Designing a minibinder against a Bacillales tetraphosphatase

This site on the symmetrical bis(5'-nucleosyl)-tetraphosphatase from Bacillales set a greasy patch beside a cluster of charged side chains, most of them basic. A binder had to cover the first while accommodating the second, where burying a charge without a partner could be costly. All structures and outcomes below came from computational models, and none was checked by experiment.

Target sequence: MDLVRLKTELSKRLSTGRYNHVLRVTRAAKRLATLHDVSEDKAELAALFHDIAKCLDPTSLRSLMVENKVDERLFLFHHELWHASVGAIIAENEFNVKDKEVLNAVKYHTTGRAGMSKLEKVIYVADMIEPGRNFPGVPQLRELATDNIEEAMGACIQQSVQFLVTKGVPVFPDSIDCYNEHVMKRGIVNK

Starting 64-residue binder: MTMTAEEALALAKRLLREEGYSERDVFFGEFADNIADAIEDFIERRGRPPTEEEAREIVAYYLR

Predicted starting complex, target first:
């Protein structure tokens, strides 16, 4: 893959702010990959692609989702969840990415899922902790990500689910499965 | 007339706060960026900034 050409294409598809976010996520993902024995090259590629569909209008997103027979449950949920699946479709169909691990890291970067690969966790966590994020808990999350990617993933999905529940909005089933998997691994404790 | 990207983001943040979101929320920044992008898209399509009511409609549509 010619990364110079990919970055040029991303700069054409994304707003300046979104493109800079992608670059920050890419740097964070590569660092986490090295720290946790995940391929830097795969992390770089997945991070570059993760938001490639972010600036597409909802009509275009829906058309690609229907044409490629994505998980139909997504249509019942907020369209902000759609760009992850469409980004994986674009990476595969337009950029000839064949690595399923990379494609899955793009596809599940907004929702997580049960059974995430370590690469998938690296991308999810990098997206939430990249240097441009400034929510109150992010410094602690960054420290956790350095030490233990499994615990960082669990903390990230917990924050995501808690936010959605607090706002009374639907939570995609894959996110619940992801959260439950992490809680069950810890041995459930009253909180 | 135009609205800068910074002004669009500031408008998005203000309207998002009016919808009950807090800058302390983990996704506040992400939602504000997405709404600001939609405001900029409006400006490109219409050649002017949205009115207050139009901006609220943009936010309402995004949050559905």
């Amino acid at each position: 893959m010619d990364l110079v050409r990919l970055k040029t294409e991303l700069s054409k598809r994304l707003s300046t702010g979104r493109y800079n976010h992608v670059l920050r996520v890419t740097r964070a993902a590569k660092r986490l990959a090295t720290l946790h024995d995940v391929s830097e090259d795969k992390a770089e590629l997945a991070a570059l692609f993760h938001d490639i569909a972010k600036c597409l209008d909802p009509t275009s997103l829906r058309s690609l989702m229907v044409e490629n027979k994505v998980d139909e449950r997504l249509f019942l949920f907020h369209h902000e969840l759609w760009h992850a699946s469409v980004g994986a479709i674009i990476a595969e169909n337009e950029f000839n990415v064949k690595d399923k691990e990379v494609l899955n890291a793009v596809k599940y970067h907004t929702t997580g899922r049960a059974g995430m690969s370590k690469l998938e966790k690296v991308i999810y966590v990098a997206d939430m902790i990249e240097p441009g994020r400034n929510f109150p808990g992010v410094p602690q999350l960054r420290e956790l990500a350095t030490d233990n990617i499994e615990e960082a993933m669990g903390a990230c999905i917990q924050q995501s689910v808690q936010f959605l529940v607090t706002k009374g909005v639907p939570v995609f089933p894959d996110s619940i499965d992801c959260y439950n998997e992490h809680v069950m691994k810890r041995g459930i404790v009253n909180k | 007339m135009t609205m800068t990207a910074e002004e669009a983001l500031a408008l998005a943040k203000r309207l998002l706060r009016e919808e009950g979101y807090s800058e302390r929320d983990v996704f506040f920044g992400e939602f504000a960026d997405n709404i600001a992008d939609a405001i900029e898209d409006f400006i490109e399509r219409r050649g002017r900034p949205p009115t207050e009511e139009e901006a609220r409609e943009i936010v309402a549509y995004y949050l559905r």

At the outset, the binder's loop residues Tyr21, Asp25 and Val26, with Phe27 and Phe31 of its second helix, surrounded the target's Phe163. The binder's Glu30 formed salt bridges with the target's Arg18, Lys54 and Arg133, while Tyr62, in the third helix, met the target's His78. Every swap below was made in the binder.

The first mutant, V26I/N34Q, had a strongly negative predicted effect. Val26 had rested against the target's Met128, Phe135 and Phe163, and Asn34 had hydrogen-bonded to its Arg18. Each swap added just one carbon, but the mutant could not be placed reliably, so neither could be singled out.

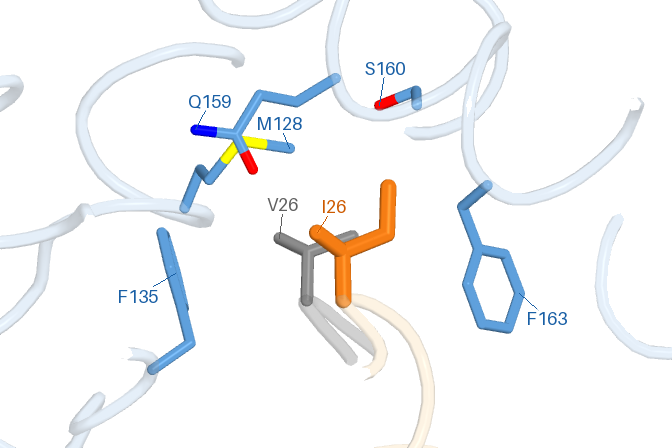
V26I overlaid on the earlier pose near target Met128, Phe135 and Phe163, with the old side chain gray, the new orange and target residues blue. The close-ups each come from a single predicted structure, whose polar contacts are dashed; only those that persist from model to model count as bonds in the text.

R24K/D25E left the modelled interaction essentially unchanged and was not kept. Both loop swaps preserved charge. Lys24 still lay against the target's Pro136, and Glu25 inherited the contact with its Phe163 and the salt bridge to its Lys167.

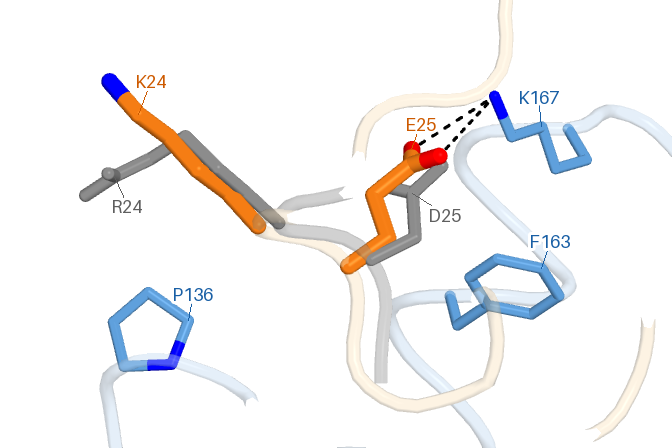
R24K/D25E beside target Pro136, Phe163 and Lys167.

Y21F/V26L was computed to be unfavorable. Without its hydroxyl, the binder's ring at 21 kept the target's Lys167 but left Phe163. The longer Leu26 reached the target's Gln159 and Ser160 as well as valine's partners, so touching more residues did not guarantee a better fit.

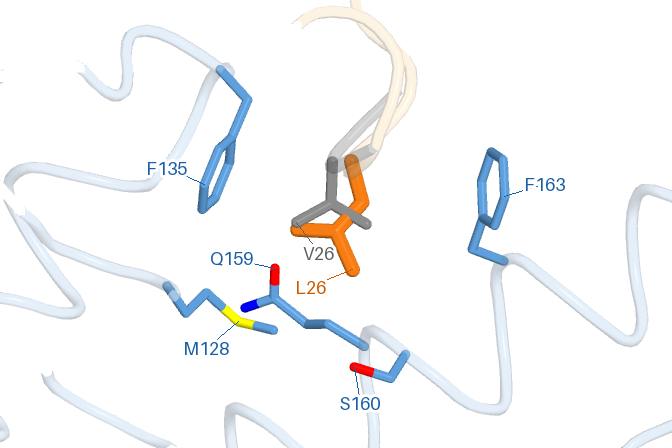
V26L among target Met128, Phe135, Gln159, Ser160 and Phe163.

With D41R/Y61K the modelled interaction got stronger, and this became the best design so far. Asp41, in the second helix, had no lasting contact, and Arg41 only grazed the target's Cys55. Lys61 gave up tyrosine's faint contacts with the target's Pro58 and His79. These small changes did not explain the gain.

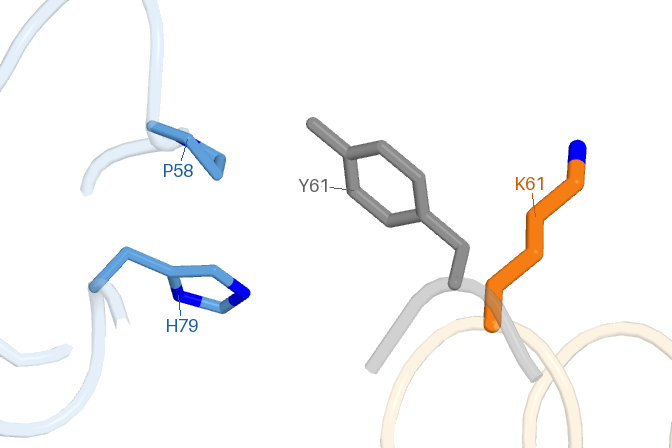
Y61K near target Pro58 and His79.

The predicted effect of V26M/F27L was negative. Met26 reached the target's Cys156 but lost Phe163, while Leu27 lost the target's Ser160. A compact valine and a broad aromatic ring probably fitted this greasy patch better than their flexible replacements.

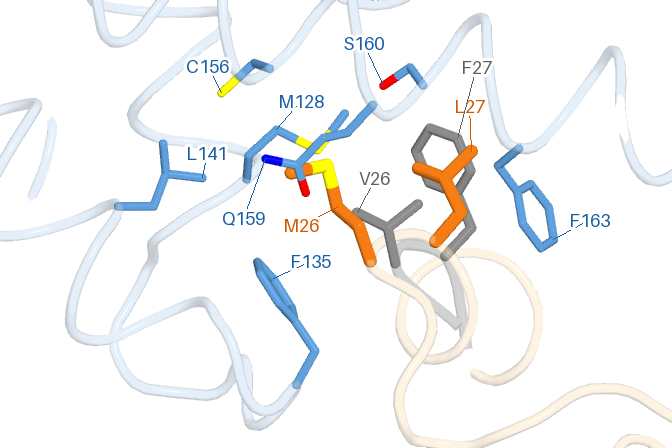
V26M/F27L with target residues including Met128, Cys156, Ser160 and Phe163.

E30I/N34R/E40N was computed to be highly unfavorable, and no dependable pose emerged. These second-helix swaps removed Glu30's salt bridges, put a positive charge where Asn34 had hydrogen-bonded to the target's Arg18, Lys54 and Glu80, and replaced Glu40 beside its Ser15 and Thr16. Poorer charge matching with the basic cluster was a plausible cause.

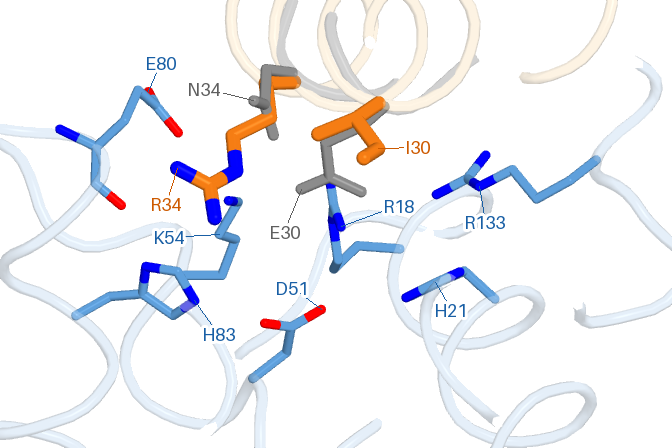
E30I/N34R overlaid on the earlier pose near target Arg18, Lys54, Glu80 and Arg133.

V26L/E30L weakened the modelled interaction. Leu26 lost valine's contact with the target's Met128. Leu30 only brushed the target's Arg133 and could form none of glutamate's salt bridges, a loss that new bonds from the binder's Glu40 and Arg41 to the target backbone apparently could not offset.

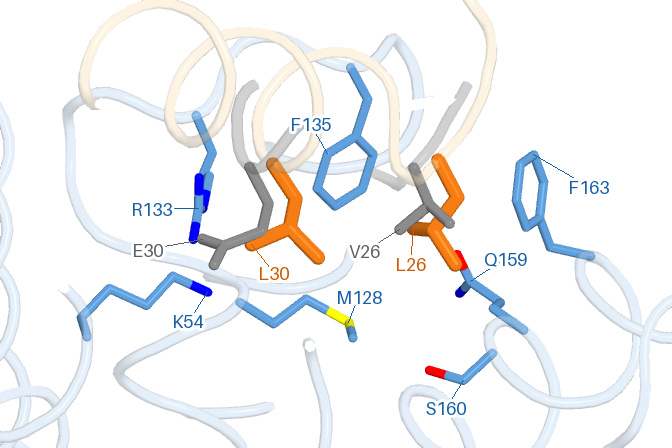
V26L/E30L with target residues including Lys54, Met128, Arg133 and Phe163.

For D37V/Y62W the predicted effect was neutral, and the earlier design stayed. Val37 kept the target's Cys55 but gave up aspartate's bonds to Ser15 and Arg18. The larger Trp62 spread across the target's His78, His79 and Glu80. A loss and a gain may have cancelled.

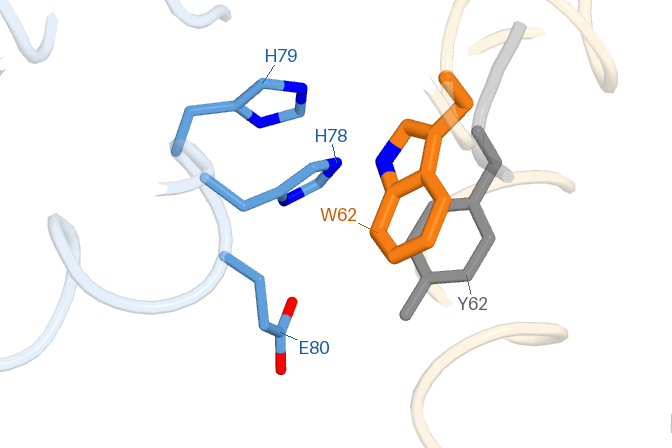
Y62W beside target His78, His79 and Glu80.

E23M/E30Q/N34D came out as unfavorable in the computation. Loop position 23 remained marginal, and Asp34 formed salt bridges with the target's Arg18 and Lys54. Gln30, similar to glutamate in shape but uncharged, merely lay against the target's Arg133, suggesting that charge mattered there.

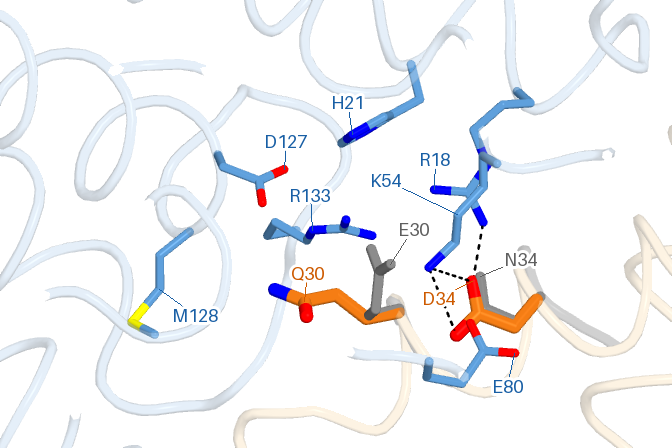
E30Q/N34D with target residues including Arg18, Lys54, Glu80 and Arg133.

R24D/N34D had a positive predicted effect and became the best design so far. Asp24 lay against the target's Pro136 as arginine had. Asp34 turned hydrogen bonds to the target's Arg18 and Lys54 into salt bridges, despite the nearby acid Glu80. With the binder's Glu30 retained this time, the added negative charge probably suited the basic cluster.

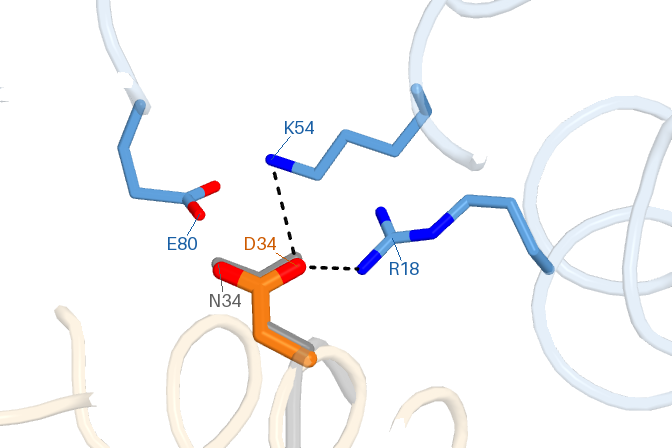
N34D among target Arg18, Lys54 and Glu80.

The modelled interaction got much weaker with E23D/D25G. The shorter Asp23 lost faint contacts with the target's Phe135 and Pro136. Gly25 had no side chain to lay against the target's Phe163 and only skimmed Phe135; glycine may also have loosened the binder's loop.

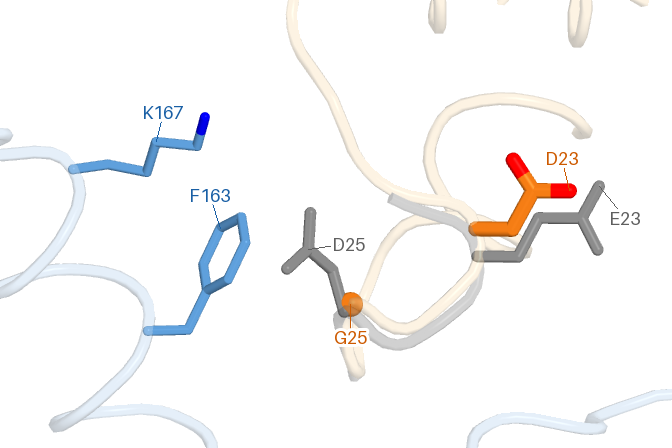
E23D/D25G near target Phe163 and Lys167.

E30D/F31Y/Y62W was computed to be favorable and took over as the best design so far. Asp30 kept glutamate's salt bridges and added a backbone hydrogen bond with the target's Arg18. Tyr31 stayed on the target's Phe163 while its new hydroxyl bonded to Glu80. Trp62 lay against the target's His78 and His79, with backbone hydrogen bonds to both. Any of these could have contributed.

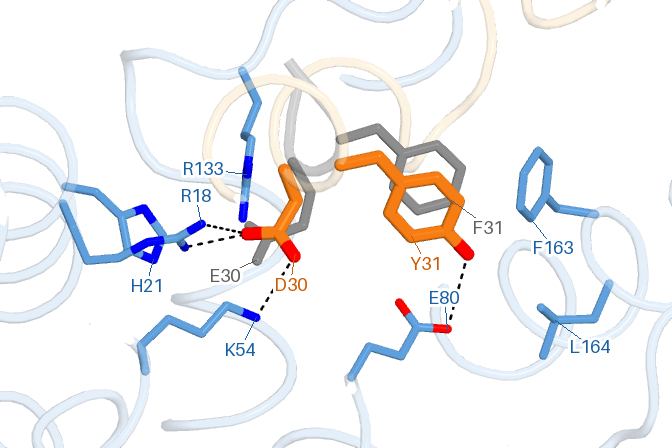
E30D/F31Y with target residues including Arg18, Lys54, Glu80, Arg133 and Phe163.

Y21F/E40Q/R41Y made little predicted difference and was set aside. This time Phe21 held both the target's Phe163 and Lys167, suggesting that the hydroxyl was dispensable. Position 40 had no stable partner before or after, and Tyr41 surrendered only a glancing contact with the target's Cys55.

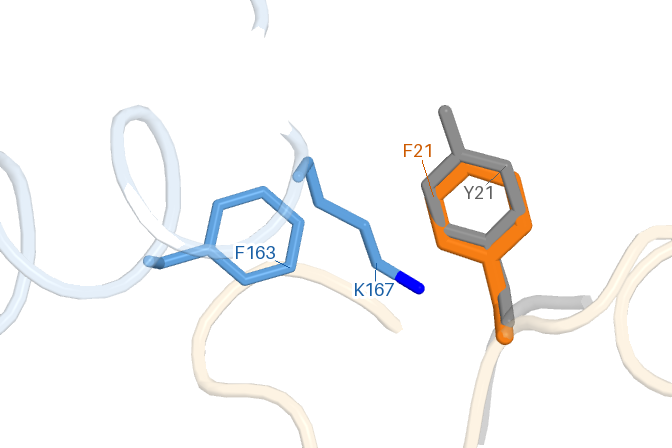
Y21F beside target Phe163 and Lys167.

The predicted effect of V26L/Y31F/W62Y was sharply negative. Phe31 could not hydrogen-bond to the target's Glu80, although Tyr62 now did, while losing the backbone bond to His79. Leu26 again extended to the target's Gln159 and Ser160, and the binder's Phe27 came off Met128, perhaps through crowding.

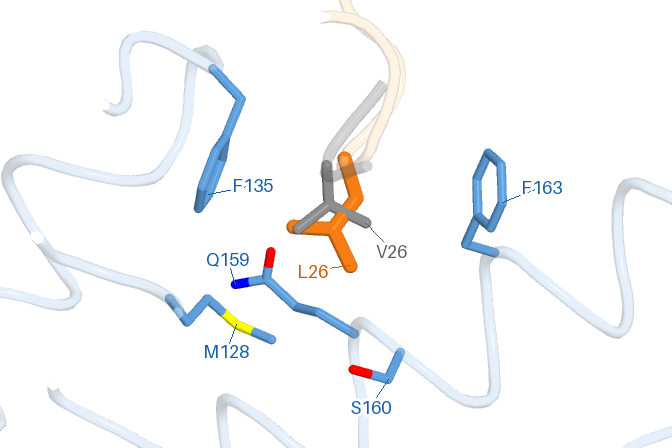
V26L among target Met128, Phe135, Gln159, Ser160 and Phe163.

D25F/L63I made the modelled interaction far weaker. Phe25 lost aspartate's salt bridge to the target's Lys167 and scarcely met Phe163, while Ile63 dropped a slight contact with its His78. The whole binder shifted, and its Gly20 and Tyr21 left Lys167. The acid at 25 may have helped position this loop.

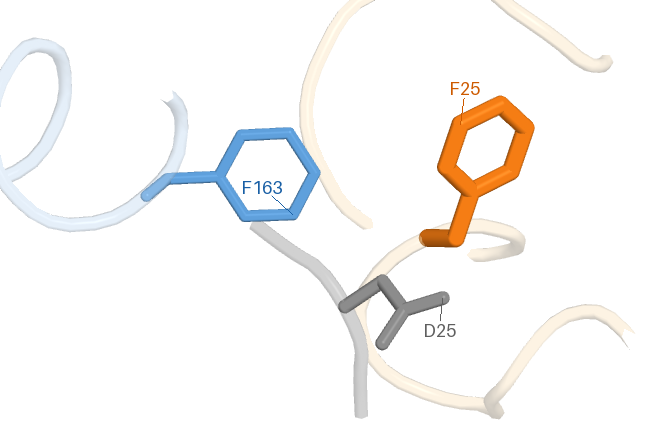
D25F near target Phe163, with the old binder overlaid on the new pose.

D30L/W62Y was computed to be unfavorable. Leu30 forfeited the salt bridges to the target's Arg18, Lys54 and Arg133, again leaving a hydrocarbon facing charges. Tyr62 bonded to the target's Glu80 but lost His79, and several contacts in the binder's loop also disappeared.

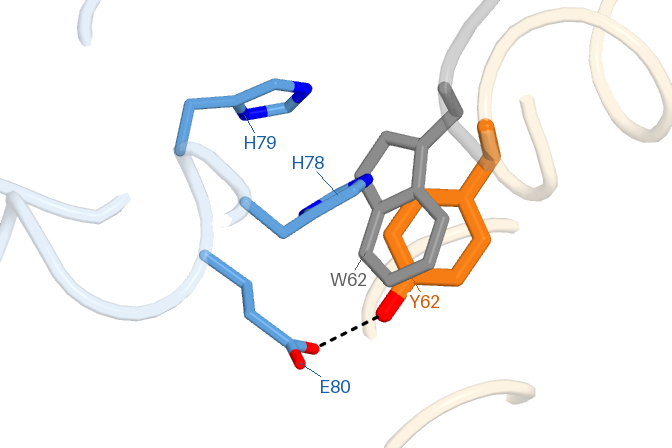
W62Y beside target His78, His79 and Glu80.

With D37H/E40S the predicted effect was positive, and both swaps were kept. Asp37 had hydrogen-bonded to the target's Ser15; His37 instead lay against Cys55 and bonded to its backbone. Position 40 remained without a partner. The new fit at Cys55 plausibly helped, although the binder's contacts with the basic cluster also rearranged, with Asp33 gaining Arg18 and Asp30 losing Lys54.

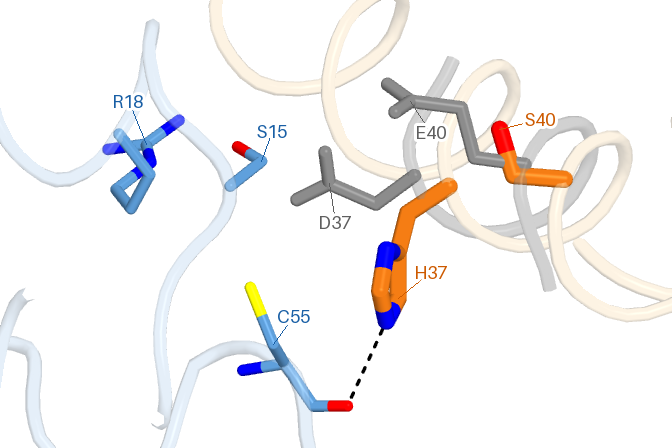
D37H/E40S near target Ser15, Arg18 and Cys55.

That mutant was the best overall, with a confidently modelled interface and a far stronger predicted interaction than the start. It combined D41R/Y61K, R24D/N34D, E30D/F31Y/Y62W and D37H/E40S.

Final binder: MTMTAEEALALAKRLLREEGYSEDDVFFGDYADDIAHAISRFIERRGRPPTEEEAREIVAKWLR

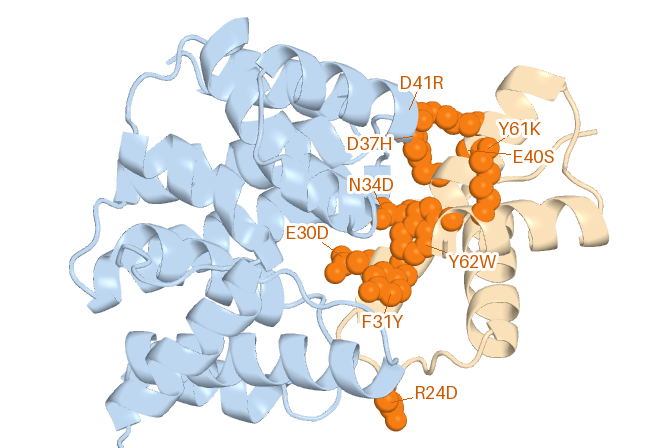
The final complex, with the target pale blue, the binder pale orange and side chains that differ from the start as orange spheres.

For the target's patch around Met128, Phe135 and Phe163, the predictions favored a compact valine at binder position 26, aromatic rings at 21 and 27, and an acid at 25 to meet the target's Lys167. Facing the target's Arg18, Lys54 and Arg133, they favored acids at binder positions 30 and 34, supported by Asp33. The binder's Tyr31 linked the target's Phe163 to Glu80, and its Trp62 covered His78 and His79. Its His37 and Arg41 bonded to the target's Cys55 backbone, with Arg41 also pairing with Asp57.

The predictions argued against an uncharged residue at binder position 30, a larger side chain at 26, and glycine or phenylalanine at 25. Since swaps always came in groups, these recurring patterns were firmer guides than the apparent effect of any single swap.